Side-chain replacements in an antibody Fv against a nuclear transport factor 2 family protein

The target, a nuclear transport factor 2 family protein from Alphaproteobacteria: MDAEAVFRIEHACARLIRHYANLNDAGRWEDVADLYTEDAIFCRPSAPDEEIHGRAAILSSFLARPGRMTCHLVTNIVVDVASDREAAAFSRIVLYQADPAPDGPVARHTLAQPLIGTFTDRLVLLKAGWRFSERRGSLTIR

The starting antibody Fv: VH: EVQLVQSGAEVKKPGASVKVSCKASGYDIDDYGMYWVRQAPGQGLEWIGEIADSIDKQNFNEKFKSRATLTVDTSTSTAYLELSSLRSEDTAVYYCARLAGGQYWGQGTLVTVSS VL: DIQMTQSPSSLSASVGDRVTITCKASQNVRTFLAWFQQKPGKAPKGLIRSATTLQSGVPSRFSGSGSGTDFTLTISSLQPEDFATYYCQQSYGNTITFGQGTKVEIK

The site spans the target's strands and adjoining loops. It mixes nonpolar residues (Ala82, Ala87, Ala88, Val124, Leu125, Leu126) with acidic ones (Glu38, Asp39, Asp84, Glu86, Glu134) and basic ones (Arg85, Arg122, Lys127). Antibody residues are marked VH or VL and numbered sequentially along each chain; unmarked residues belong to the target.

All structures and changes in binding are computed, and none is confirmed by measurement. Each candidate is built from and compared with the working design, the best so far.

What happens when VH Tyr32Val is paired with VL Ser50Asp? Predicted affinity is about the same, so the starting design stays. VL Asp50 turns a hydrogen bond with Arg122 into a salt bridge but lies near the like-charged Glu134, while VH Val32 loses the tyrosine's contact with Leu126. Gains and losses may cancel.

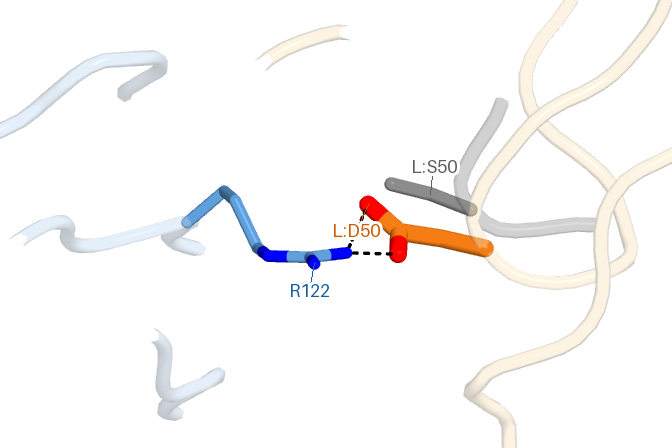
VL Ser50Asp beside Arg122, with the old side chain gray, the new one orange and the target blue. In every panel, a dashed line is a polar contact in that particular model; the description keeps to bonds found in a majority of the models.

How does VH Ala100Leu fare in CDR-H3? It is favored by the calculation and enters the working design. Alanine touches only Glu86, whereas leucine also reaches Arg85 and Val124, probably burying surface that a methyl group leaves open. Elsewhere, VL Ser50 gains a hydrogen bond to Glu134.

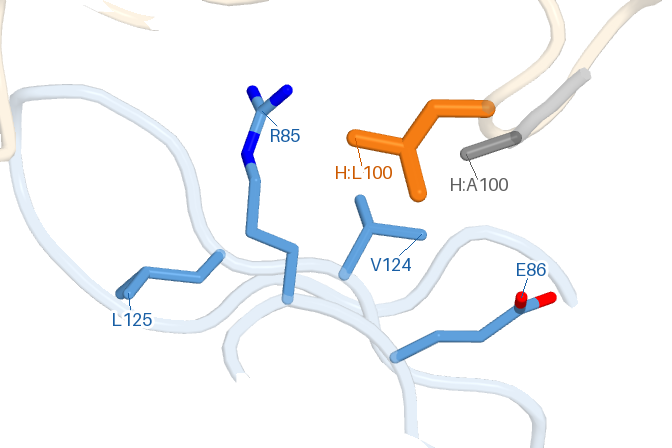
VH Ala100Leu with Arg85, Glu86, Val124 and Leu125.

What follows from VL Arg49Phe together with VL Asn94Ile? The calculation shows no preference, and neither is kept. Framework residue VL Phe49 rests against Glu134 in place of a salt bridge. VL Ile94 gives up hydrogen bonding to Asp84 and only grazes Met1 and Ala82. The contacts do not explain why these polar losses cost so little.

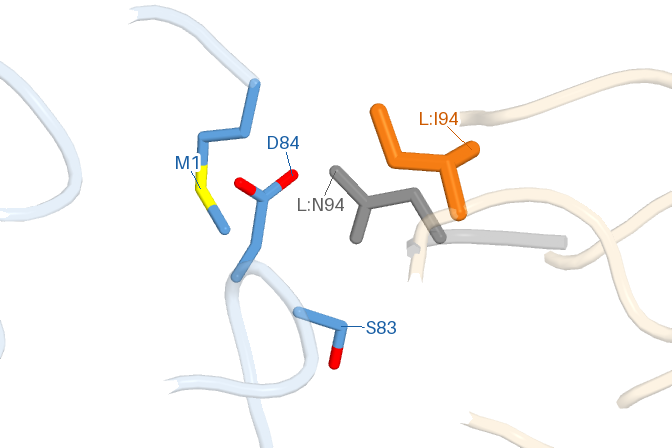
VL Asn94Ile with Met1, Ser83 and Asp84.

What if VH Asp30Glu and VL Asn94Gln each lengthen a side chain? Expected affinity holds level, and the pair is set aside. VH Glu30 preserves the salt bridge to Lys127, whose flexibility may accommodate either acid. VL Gln94 loses the hydrogen bonds to Asp84, again suggesting that they are dispensable.

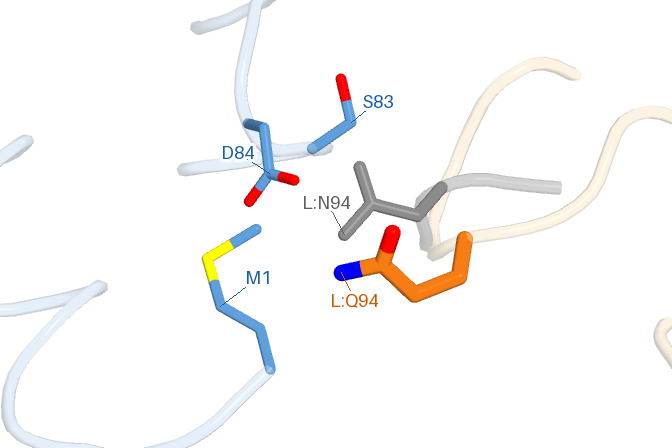
VL Asn94Gln near Met1, Ser83 and Asp84.

What does VH Asp31Trp do in CDR-H1? It is neutral in the calculation and is not adopted. The aspartate touches Leu126 and makes hydrogen bonds involving Arg85 and the Lys127 backbone. Tryptophan instead lies along Leu126, Lys127 and Ala128, perhaps an even trade of polar bonds for buried surface.

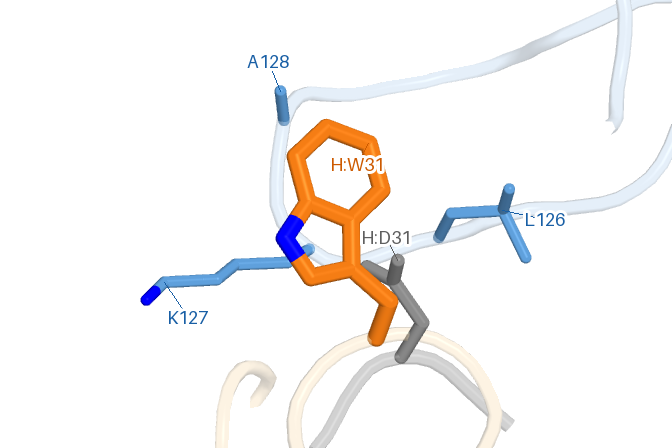
VH Asp31Trp with Leu126, Lys127 and Ala128.

And VH Asp31Glu at the same position? No clear change in affinity is predicted, so VH Asp31 remains. Glutamate contacts Leu126 and Lys127 without the original hydrogen bonds. As with tryptophan, VH Tyr32 gains a hydrogen bond to the Glu38 backbone, which may compensate.

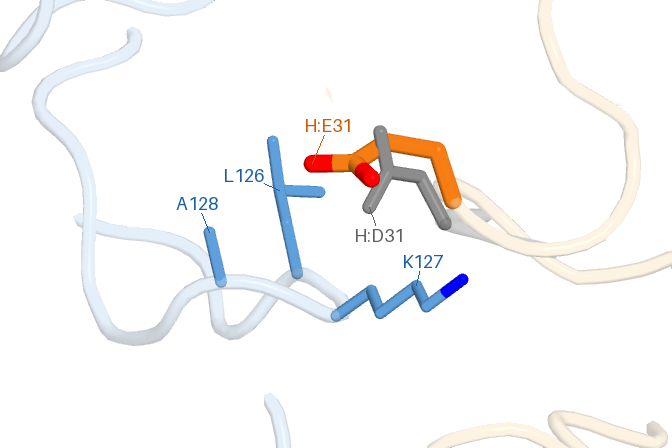
VH Asp31Glu with Leu126, Lys127 and Ala128.

How does the target respond to VH Ser54Val in CDR-H2? The candidate computes about level with the working design and is left behind. Valine adds Leu126 to the serine's contact with Lys127, but VH Ile55 leaves Leu125 and VH Lys57 leaves Asp84. The loop seems merely to redistribute its contacts.

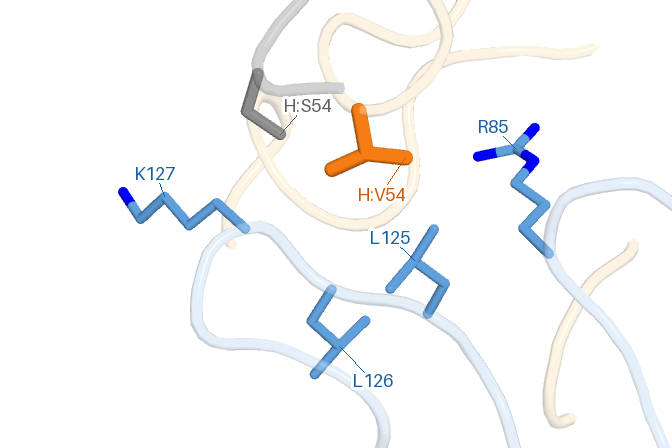
VH Ser54Val with Arg85, Leu125, Leu126 and Lys127.

What is the effect of VL Tyr92Phe in CDR-L3? Modelled affinity is essentially unchanged, and tyrosine stays. Either ring sits against Ala82, so the hydroxyl appears to contribute little.

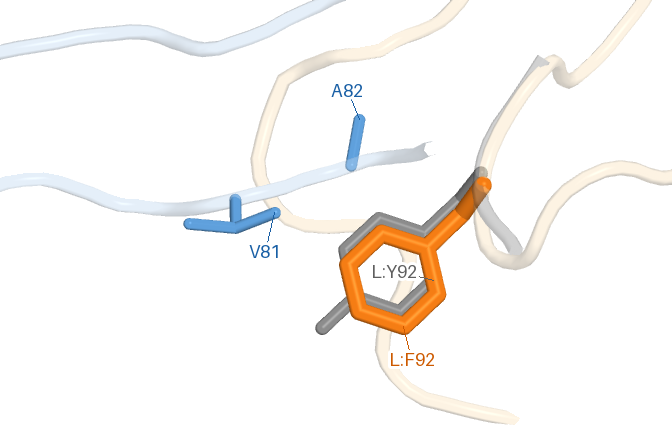
VL Tyr92Phe beside Val81 and Ala82.

Where does VH Tyr35Lys lead? The calculation neither favors nor disfavors it, and it is dropped. Tyrosine only brushes Arg85, and lysine makes no lasting target contact, so there is probably little to lose in this pose.

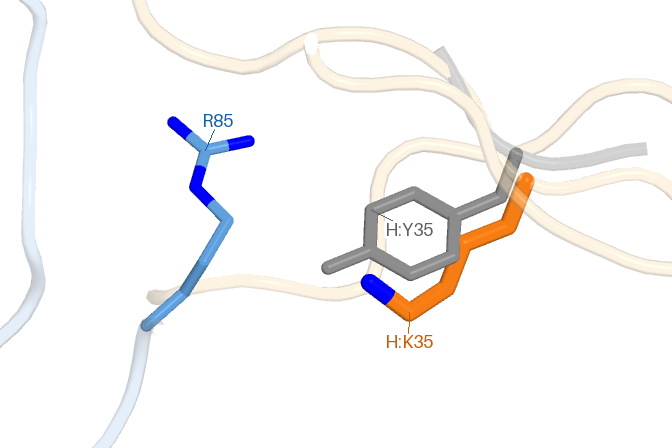
VH Tyr35Lys near Arg85.

What comes of VL Phe32His in CDR-L1? It is expected to reduce affinity, so phenylalanine is retained. The phenyl ring covers Ala82, Glu86, Ala87 and Ala88, while histidine keeps only Ala82. A smaller, more polar ring probably suits this alanine-rich patch less well, even though VL Arg30 gains a salt bridge to Asp80.

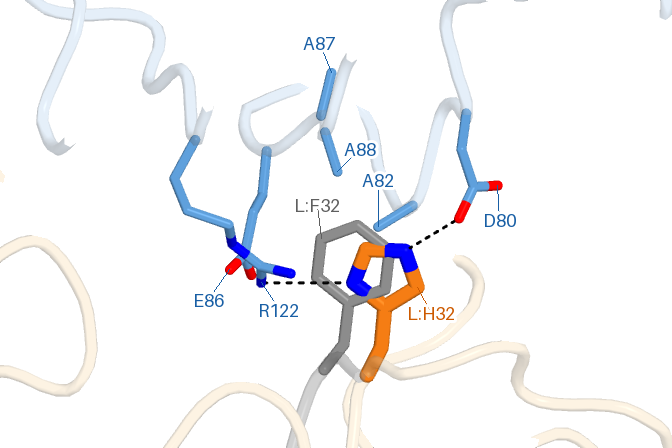
VL Phe32His with Asp80, Ala82, Glu86, Ala87, Ala88 and Arg122.

How do VL Phe32Tyr and VL Gly93Thr perform together? The calculation strongly disfavors them, and both are discarded. VL Tyr32 retains only Ala82 from that patch, and VL Thr93 loses the glycine's backbone-to-backbone hydrogen bond with Ala82. The added hydroxyl or the branched threonine could disturb a close fit, but their effects cannot be separated.

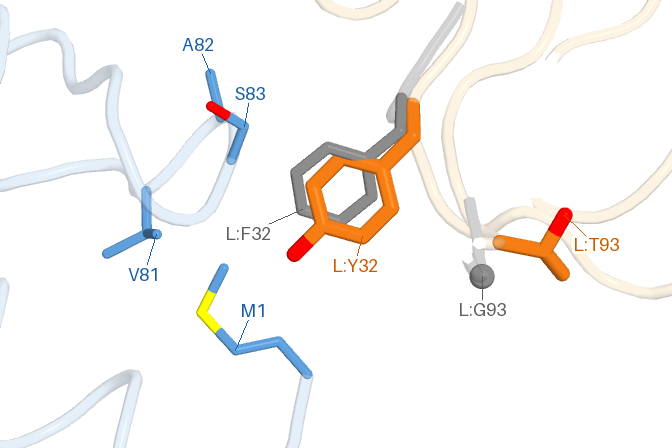
VL Phe32Tyr and VL Gly93Thr with Met1, Val81, Ala82 and Ser83, the old binder overlaid on the new pose.

What about VH Ala52Asn combined with VL Arg30Lys? This pair is expected to enhance affinity, and both replacements join the working design. VH Asn52 loses the alanine's contact with Arg85, and VL Lys30 skims Asp80 just as arginine does, so direct contacts do not explain the gain. Elsewhere, VH Tyr35 gains a hydrogen bond to Arg85, and VH Asp31 pairs backbone to backbone with Lys127 while releasing Arg85 and Leu126. The benefit may be indirect, and neither replacement can be credited alone.

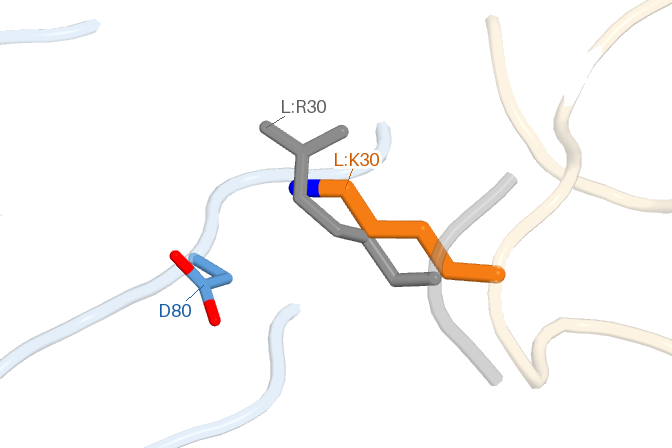
VL Arg30Lys near Asp80.

What does VH Gly101Ser bring to CDR-H3? Predicted affinity falls, and glycine stays. The glycine lies lightly against Thr37, Glu38, Asp39, Val124 and Leu126. Serine hydrogen-bonds to Thr37 and Asp39, but VH Leu100 loses Val124 and VH Tyr104 shifts from Glu38 to Asp39. Making room for a side chain may displace the loop at a cost the new bonds cannot repay.

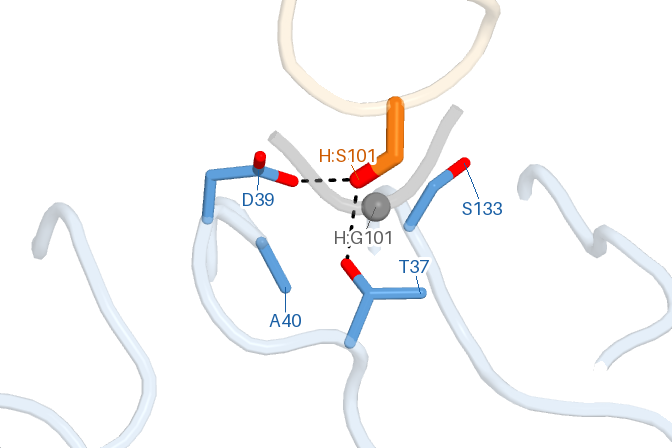
VH Gly101Ser with Thr37, Asp39, Ala40 and Ser133, the old binder overlaid on the new pose.

How does the charge reversal VH Lys57Glu turn out? It makes little computed difference and is not carried forward. Lysine rests against Asp84 without a salt bridge, and glutamate puts a like charge nearby. Solvent may soften the repulsion, though the contacts leave this unsettled.

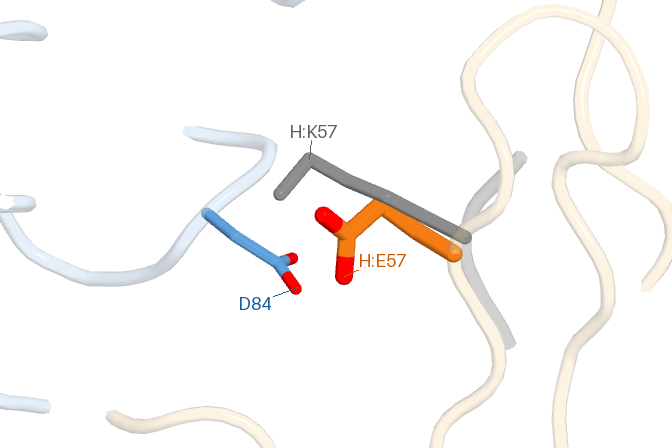
VH Lys57Glu beside Asp84.

What results from VH Gly102Ser? The candidate is disfavored by the calculation, so the working design stands. A serine hydrogen bond to Asp39 replaces the one from the glycine backbone. Meanwhile VH Arg98 moves its salt bridge from Glu38 to Asp39, and VH Asn59 loses its hydrogen bond to Asp84. The added side chain seems to unsettle the surrounding polar network.

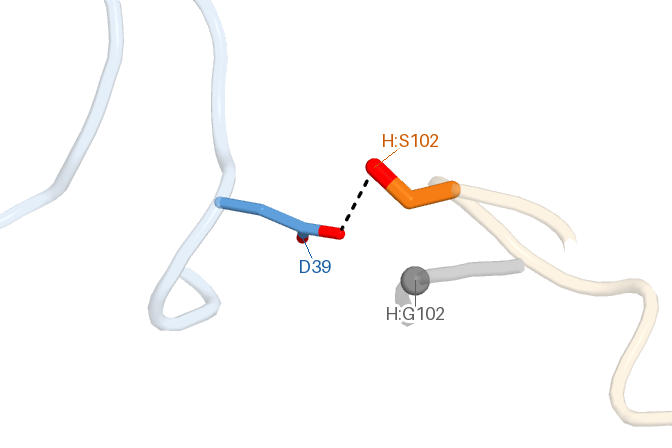
VH Gly102Ser with Asp39, the old binder overlaid on the new pose.

What does shortening a side chain with VH Ile55Val do? Expected affinity stays about the same, and isoleucine is kept. Both branched residues contact Leu125, so the extra carbon appears unimportant.

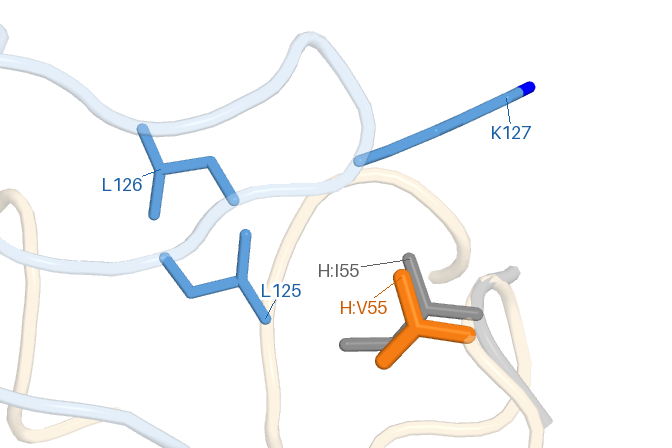
VH Ile55Val with Leu125, Leu126 and Lys127.

The best design overall carries VH Ala52Asn, VH Ala100Leu and VL Arg30Lys. The calculation strongly favors it over the start and models its interface with confidence.

Its sequence: VH: EVQLVQSGAEVKKPGASVKVSCKASGYDIDDYGMYWVRQAPGQGLEWIGEINDSIDKQNFNEKFKSRATLTVDTSTSTAYLELSSLRSEDTAVYYCARLLGGQYWGQGTLVTVSS VL: DIQMTQSPSSLSASVGDRVTITCKASQNVKTFLAWFQQKPGKAPKGLIRSATTLQSGVPSRFSGSGSGTDFTLTISSLQPEDFATYYCQQSYGNTITFGQGTKVEIK

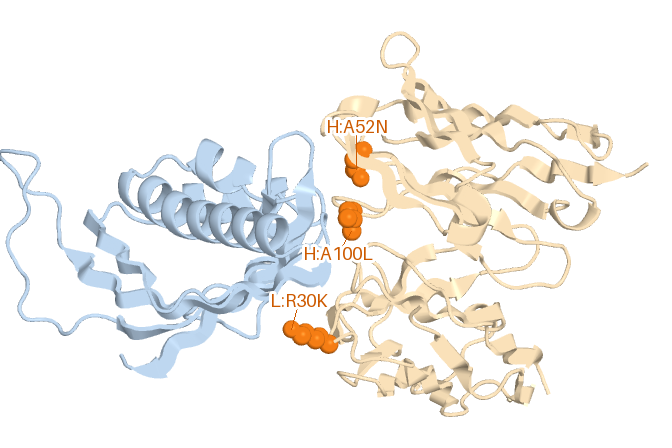
The final complex, with the target pale blue, the binder pale orange and the side chains that differ from the start as orange spheres.

Against this target, the predictions favor nonpolar side chains fitted to the strand surface: leucine at VH 100, reaching Arg85, Glu86 and Val124, and phenylalanine at VL 32, over Ala82, Ala87 and Ala88. They prefer glycine to serine at VH 101 and VH 102, beside the Thr37 to Asp39 loop. Glycine at VL 93, bonded to the Ala82 backbone, also looks worth keeping, although it is never varied alone.

Around these positions, the model pairs complementary charges: VH Asp30 with Lys127, VH Glu50 with Arg85, VH Arg98 with Glu38, and VL Arg49 with Asp39 and Glu134. Not every polar contact appears essential, and the replacements tried at VH 31, VH 54, VH 55, VH 57 and VL 92 change little. The predictions argue against a more polar ring on the alanine patch, and against adding side chains to the CDR-H3 glycines, even when doing so offers new hydrogen bonds.